Researcher: The target is a bacterial acyl-CoA thioesterase: MMDNNSNSYVTIELPVQWGDMDAAQHVNNTVYLRWIESARIQMFRKMQEGKLEFGKIIPILAWQDCKYIFPVTFPDQVIITVDVIELLEDRILCEGKIHSKKHERIVAISKTLLVAFDREESKKQQLPQKWTKSLTDFYGSSILK

The starting design is an antibody Fv, numbered sequentially along each chain: VH: QVQLQQPGTDLVKPGASVKLSCKASGYEVRISALHWVKQRPGQGLEWIGNIWLISGDPNQNEKFKNKATLTVDKSSSTAYMHLSSLTSEDSAVYYCAIRLQDNYYWGQGTTLTVSS VL: DIVMTQSQKFMSTSVGDRVSVTCKASQNVGNFLAWYQQKPGQSPKALIYSATKRHSGVPDRFTGSGSGTDFTLTISDVQSEDLTEYFCEQYNNLPLTFGGGTKLEIK

How does it sit?

Modeller: None of these binders has been made or tested, so structures and outcomes alike are predictions. Heavy-chain H35 hydrogen-bonds to target E104, and heavy-chain R99, D102 and E28 form salt bridges with target E104, R105 and K97, respectively. Heavy-chain I31, W52 and I54 cover target I79, H99, K101 and T11, while heavy-chain R30 hydrogen-bonds to target N7. Light-chain F32 rests against target K102 and H103.

Researcher: What do heavy-chain E28L and I31S together do to the interaction?

Modeller: They are predicted to loosen it, so the start remains the incumbent, our best design so far. These CDR-H1 substitutions remove the charge paired with target K97 and shrink the side chain covering target I79 and H99. The variant cannot be placed reliably, and their effects cannot be separated.

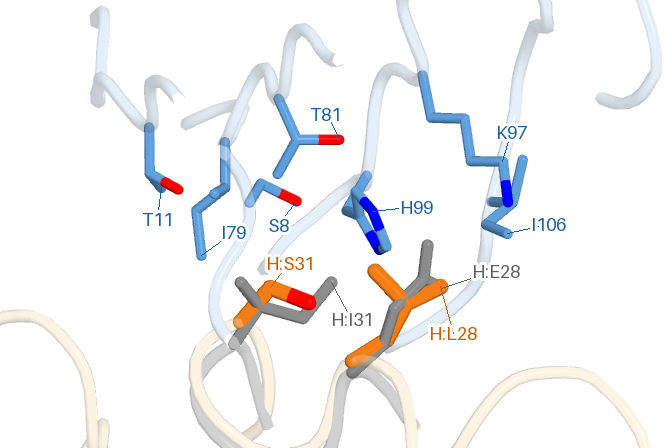
Heavy-chain E28L and I31S near target I79, K97 and H99, with old side chains gray, new ones orange and target residues blue. Each close-up shows one of several predicted models, with close polar atoms joined by dashes; a bond that most other predictions lack is treated as absent in the text.

Researcher: Is binding up, down or flat after heavy-chain A33T with light-chain F32D?

Modeller: Far down, in the prediction. Heavy-chain A33 originally grazes target E104, and light-chain F32 lays its ring against target K102 and H103. Added bulk or the lost ring could be responsible, but no dependable pose emerges.

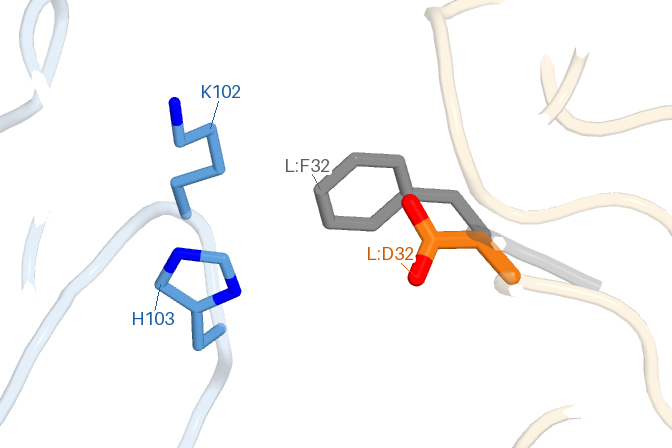
Light-chain F32D beside target K102 and H103.

Researcher: Where does heavy-chain E28Q land relative to the incumbent?

Modeller: On par, as modelled, so it is not kept. Glutamine gives up the salt bridge and only brushes target S6, K97 and H99. Heavy-chain Y27 gains a hydrogen bond to target K97, which may compensate.

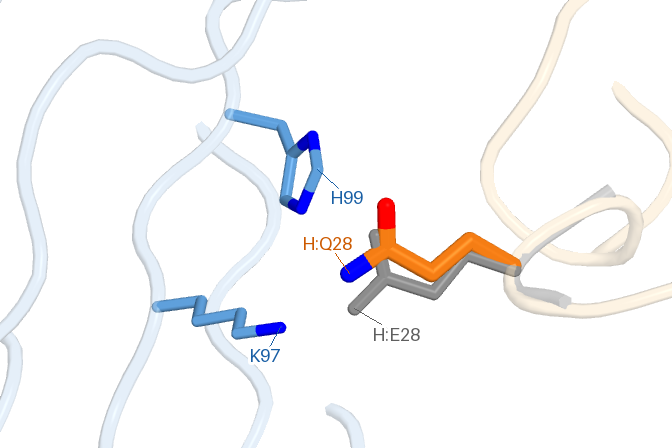
Heavy-chain E28Q beside target K97 and H99.

Researcher: How does heavy-chain I31L alter recognition?

Modeller: Predicted recognition is essentially unchanged, and isoleucine stays. Leucine still meets target H99 but trades I79 for T81, while heavy-chain R30 gains contact with target S8. This strand surface seems to accept either hydrophobic shape.

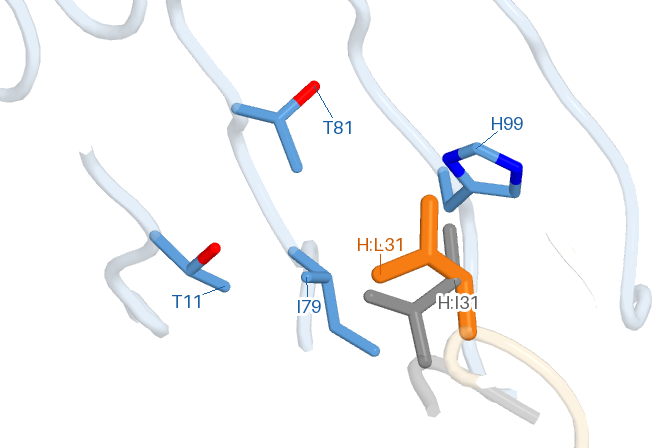
Heavy-chain I31L among target I79, T81 and H99.

Researcher: What does heavy-chain S55N do to the interaction?

Modeller: Nothing notable; the computed interaction holds, and the incumbent stands. In CDR-H2, serine's faint contact with target E13 becomes a hydrogen bond from asparagine, which perhaps only repays the cost of displacing water.

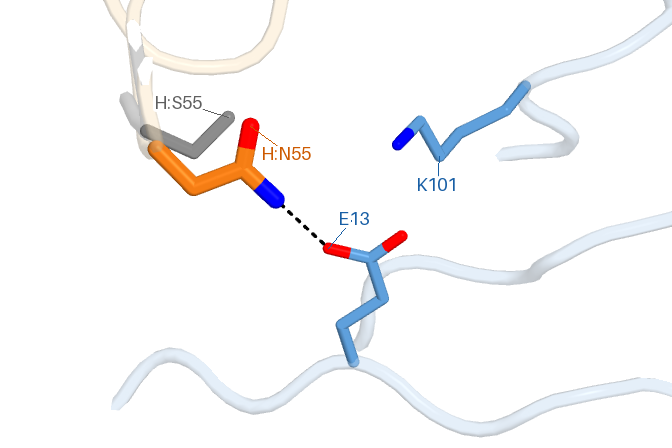
Heavy-chain S55N near target E13 and K101.

Researcher: Up, down or flat after heavy-chain Q101D?

Modeller: Predicted binding is up, making this the incumbent. The CDR-H3 glutamine only skims target E104, R105 and I106. Aspartate lies against target I106 and hydrogen-bonds to its backbone, while its own backbone bonds to that of target E104. Heavy-chain Y27 also bonds to target K97. A short hydrogen-bond acceptor appears well suited to this strand.

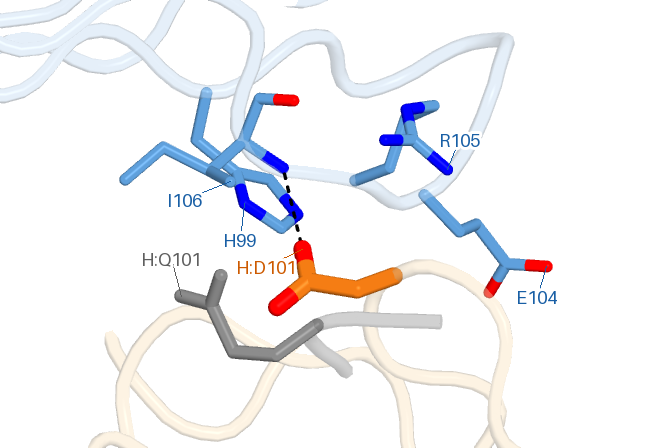
Heavy-chain Q101D alongside target E104, R105 and I106.

Researcher: Where does heavy-chain A33T land on its own?

Modeller: Far below the incumbent in predicted binding. Alanine grazes target E104, and threonine grazes K101 too, so the contacts do not explain the drop. There may be too little room for a branched side chain.

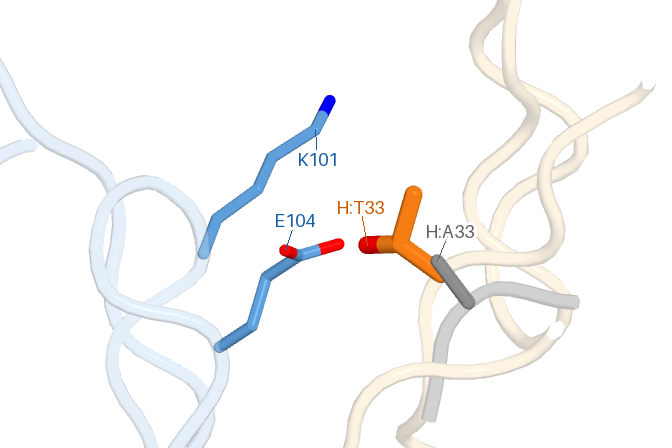
Heavy-chain A33T near target K101 and E104.

Researcher: How do heavy-chain L100T and D101Y alter recognition?

Modeller: It is predicted to worsen greatly. Threonine retains leucine's light contact with target E104 but not H99. Tyrosine leans on target R105 and I106 without aspartate's hydrogen bonds, and heavy-chain D102 loses its salt bridge to target R105. Those polar losses probably matter, though this step isolates neither substitution.

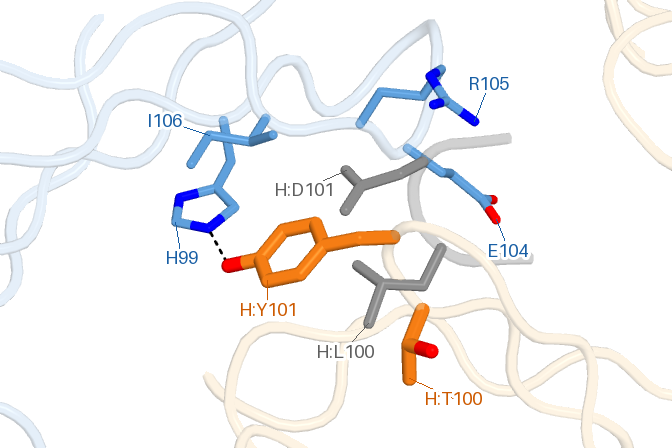
Heavy-chain L100T and D101Y with target H99, E104, R105 and I106.

Researcher: What do heavy-chain G26K and W52L do to the interaction?

Modeller: They loosen it sharply in the model, leaving no trustworthy pose. Beforehand, glycine sits lightly by target N4 and N5, and tryptophan spans target I79, K101 and E104. Losing that broad ring is a plausible cause, but so is replacing a flexible glycine.

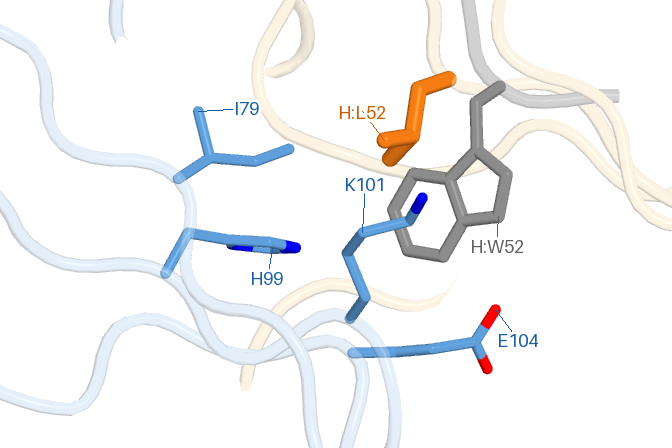
Heavy-chain W52L among target I79, K101 and E104.

Researcher: Is binding up, down or flat with heavy-chain D101R?

Modeller: Down, by prediction. Aspartate's bonds to target E104 and I106 vanish, and arginine finds no stable partner. The pose shifts and heavy-chain D102 loses its salt bridge to target R105. A long, positive side chain probably fits poorly near that target arginine.

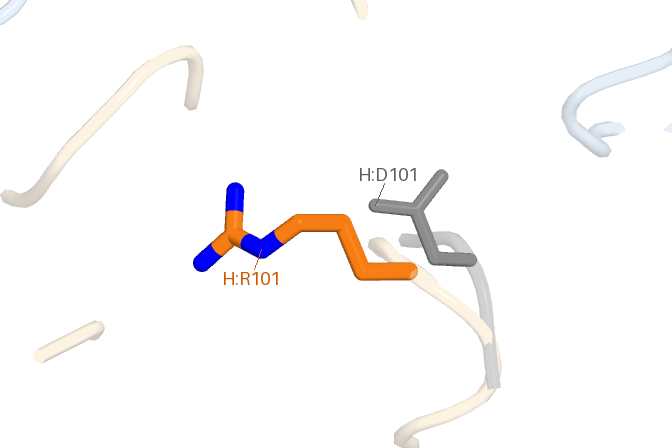
Heavy-chain D101R, with the old binder laid onto the new pose.

Researcher: Where does heavy-chain S55P land?

Modeller: Below the incumbent, as computed. Like serine, proline hardly engages target E13, and it only brushes K101. However, target T11 loses a hydrogen bond from heavy-chain R30 and packing from heavy-chain I54, suggesting that proline's rigid backbone disturbs the surrounding loops.

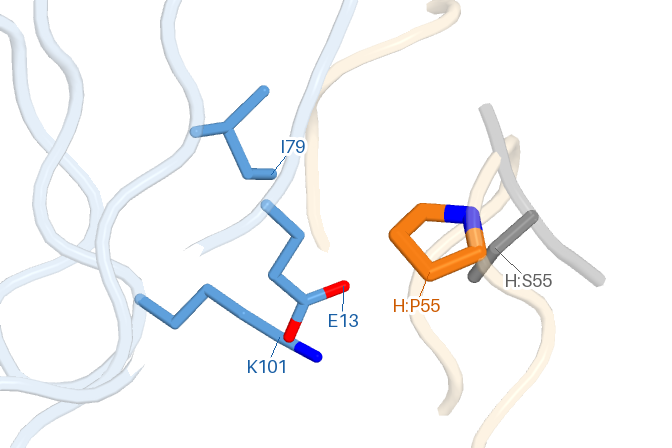
Heavy-chain S55P near target E13, I79 and K101.

Researcher: How does heavy-chain L100R alter recognition?

Modeller: Predicted recognition improves, and the substitution is kept. Leucine skims target H99 and E104, and arginine only E104, so direct contact does not explain it. The pose shifts: heavy-chain Y27 switches its hydrogen bond from target K97 to D83, and heavy-chain E28 bonds to target S8 and the S6 backbone. Heavy-chain W52 leaves target I79, but heavy-chain D57 escapes the like charge of target E13. The benefit may come from this resettling.

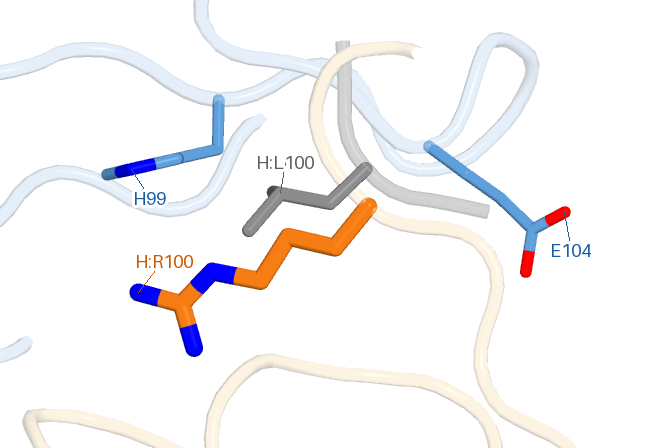
Heavy-chain L100R beside target H99 and E104.

Researcher: What does heavy-chain D102K do to the interaction?

Modeller: It is expected to loosen it. The salt bridge with target R105 disappears and lysine makes no lasting contact, consistent with a preference for negative charge here. Light-chain F32 gains contact with target F70, apparently too little to compensate.

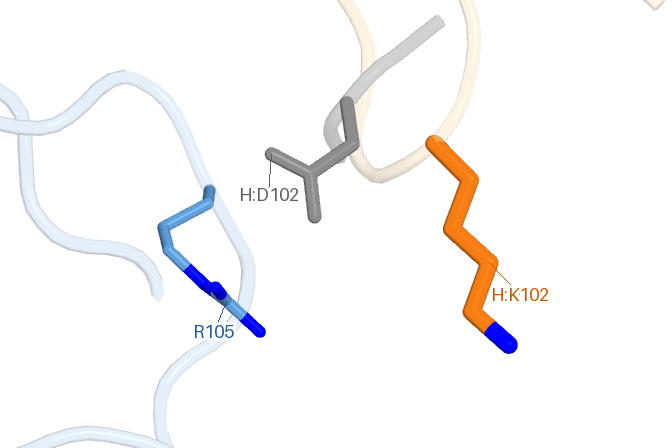
Heavy-chain D102K beside target R105.

Researcher: Up, down or flat after heavy-chain H35R?

Modeller: Modelled binding is down. Histidine's hydrogen bond to target E104 becomes a salt bridge, while heavy-chain Y27 loses its bond to target D83. Since heavy-chain R99 already pairs with that glutamate, another arginine may crowd the site.

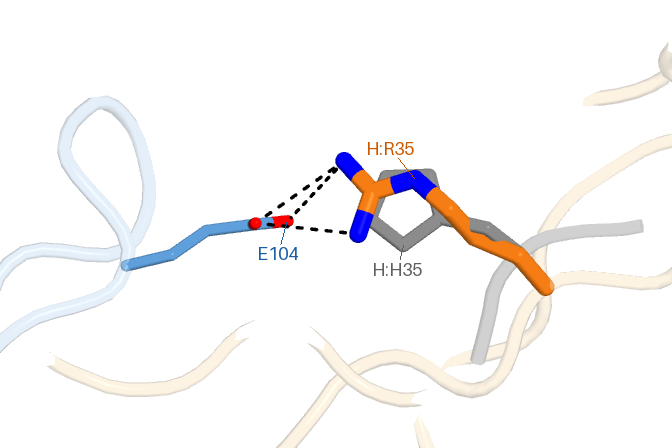
Heavy-chain H35R beside target E104.

Researcher: Where does heavy-chain E28Q with R30Y land?

Modeller: Above the incumbent in predicted binding, so both carry forward. Glutamine keeps the hydrogen bond to target S8 but loses the packing there and the S6 backbone bond. Tyrosine preserves arginine's contact with target N7 and bond to T11, adding packing against T11 and a bond to the S8 backbone. Heavy-chain Y27 returns from target D83 to K97, and heavy-chain W52 regains target I79. The earlier neutral result for E28Q hints at tyrosine's ring and hydroxyl, but that was a different background, so the credit stays with the pair.

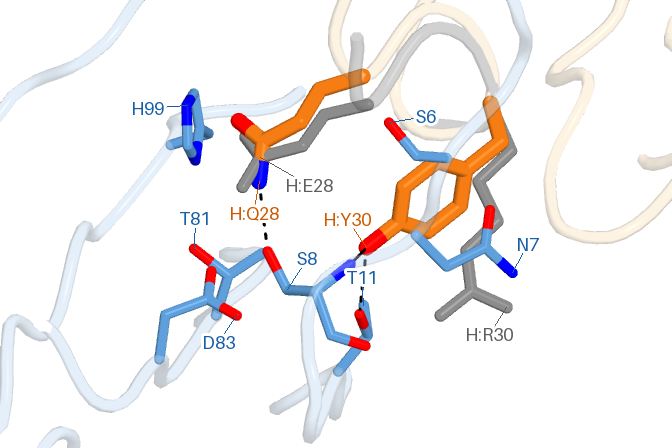
Heavy-chain E28Q and R30Y near target S6, N7, S8 and T11.

Researcher: How does heavy-chain D101Q alter recognition?

Modeller: It worsens in the prediction, so aspartate stays. Glutamine keeps the backbone bond with target E104 and rests against R105 and I106, but loses the hydrogen bond to the I106 backbone. That bond is therefore a likely source of aspartate's advantage.

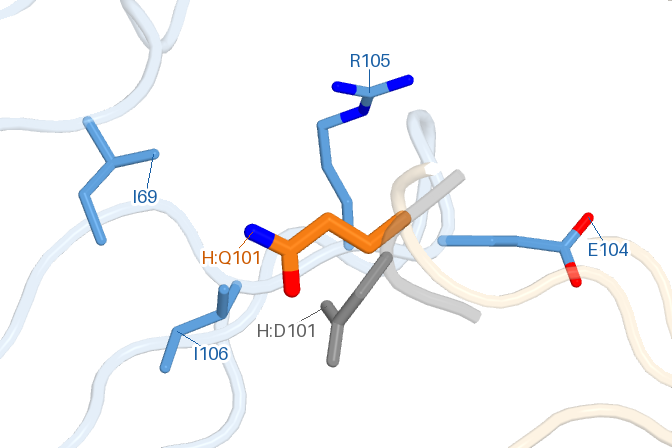
Heavy-chain D101Q alongside target E104, R105 and I106.

Researcher: Which design is best overall?

Modeller: The one carrying heavy-chain E28Q, R30Y, L100R and Q101D, which has a confidently modelled interface and is predicted to bind far better than the start: VH: QVQLQQPGTDLVKPGASVKLSCKASGYQVYISALHWVKQRPGQGLEWIGNIWLISGDPNQNEKFKNKATLTVDKSSSTAYMHLSSLTSEDSAVYYCAIRRDDNYYWGQGTTLTVSS VL: DIVMTQSQKFMSTSVGDRVSVTCKASQNVGNFLAWYQQKPGQSPKALIYSATKRHSGVPDRFTGSGSGTDFTLTISDVQSEDLTEYFCEQYNNLPLTFGGGTKLEIK

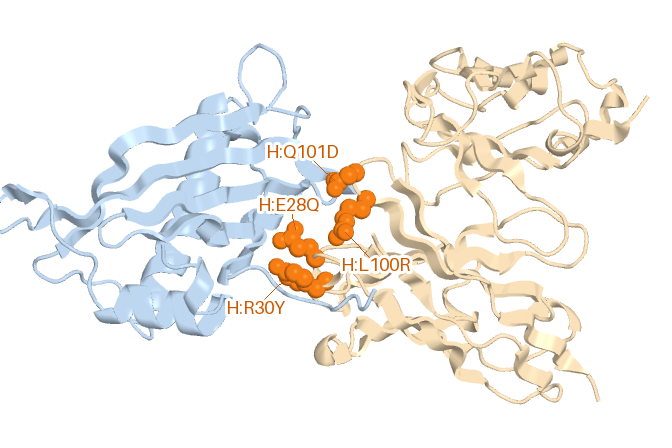
The final complex, with the target pale blue, the binder pale orange and side chains that differ from the start as orange spheres.

Researcher: What does this target want from a binder?

Modeller: The predictions favor polar partners along target E104 to I106: heavy-chain H35 and R99 at the glutamate, D101 at the backbone and D102 opposite target R105. They favor hydrophobic or aromatic cover from heavy-chain I31, W52 and I54 over target I79, H99 and T11, with leucine tolerated at 31. Heavy-chain Q28 and Y30 together suit target N7, S8 and T11, while heavy-chain R100 seems to help indirectly. Light-chain F32 covers target F70 and H103, though its own contribution is not isolated.

On the heavy chain, they disfavor threonine for the small A33, proline at 55, arginine at 35, lysine at 102 and longer side chains at 101. An added hydrogen bond or salt bridge does not by itself improve predicted binding, so each needs weighing against the contacts it disturbs.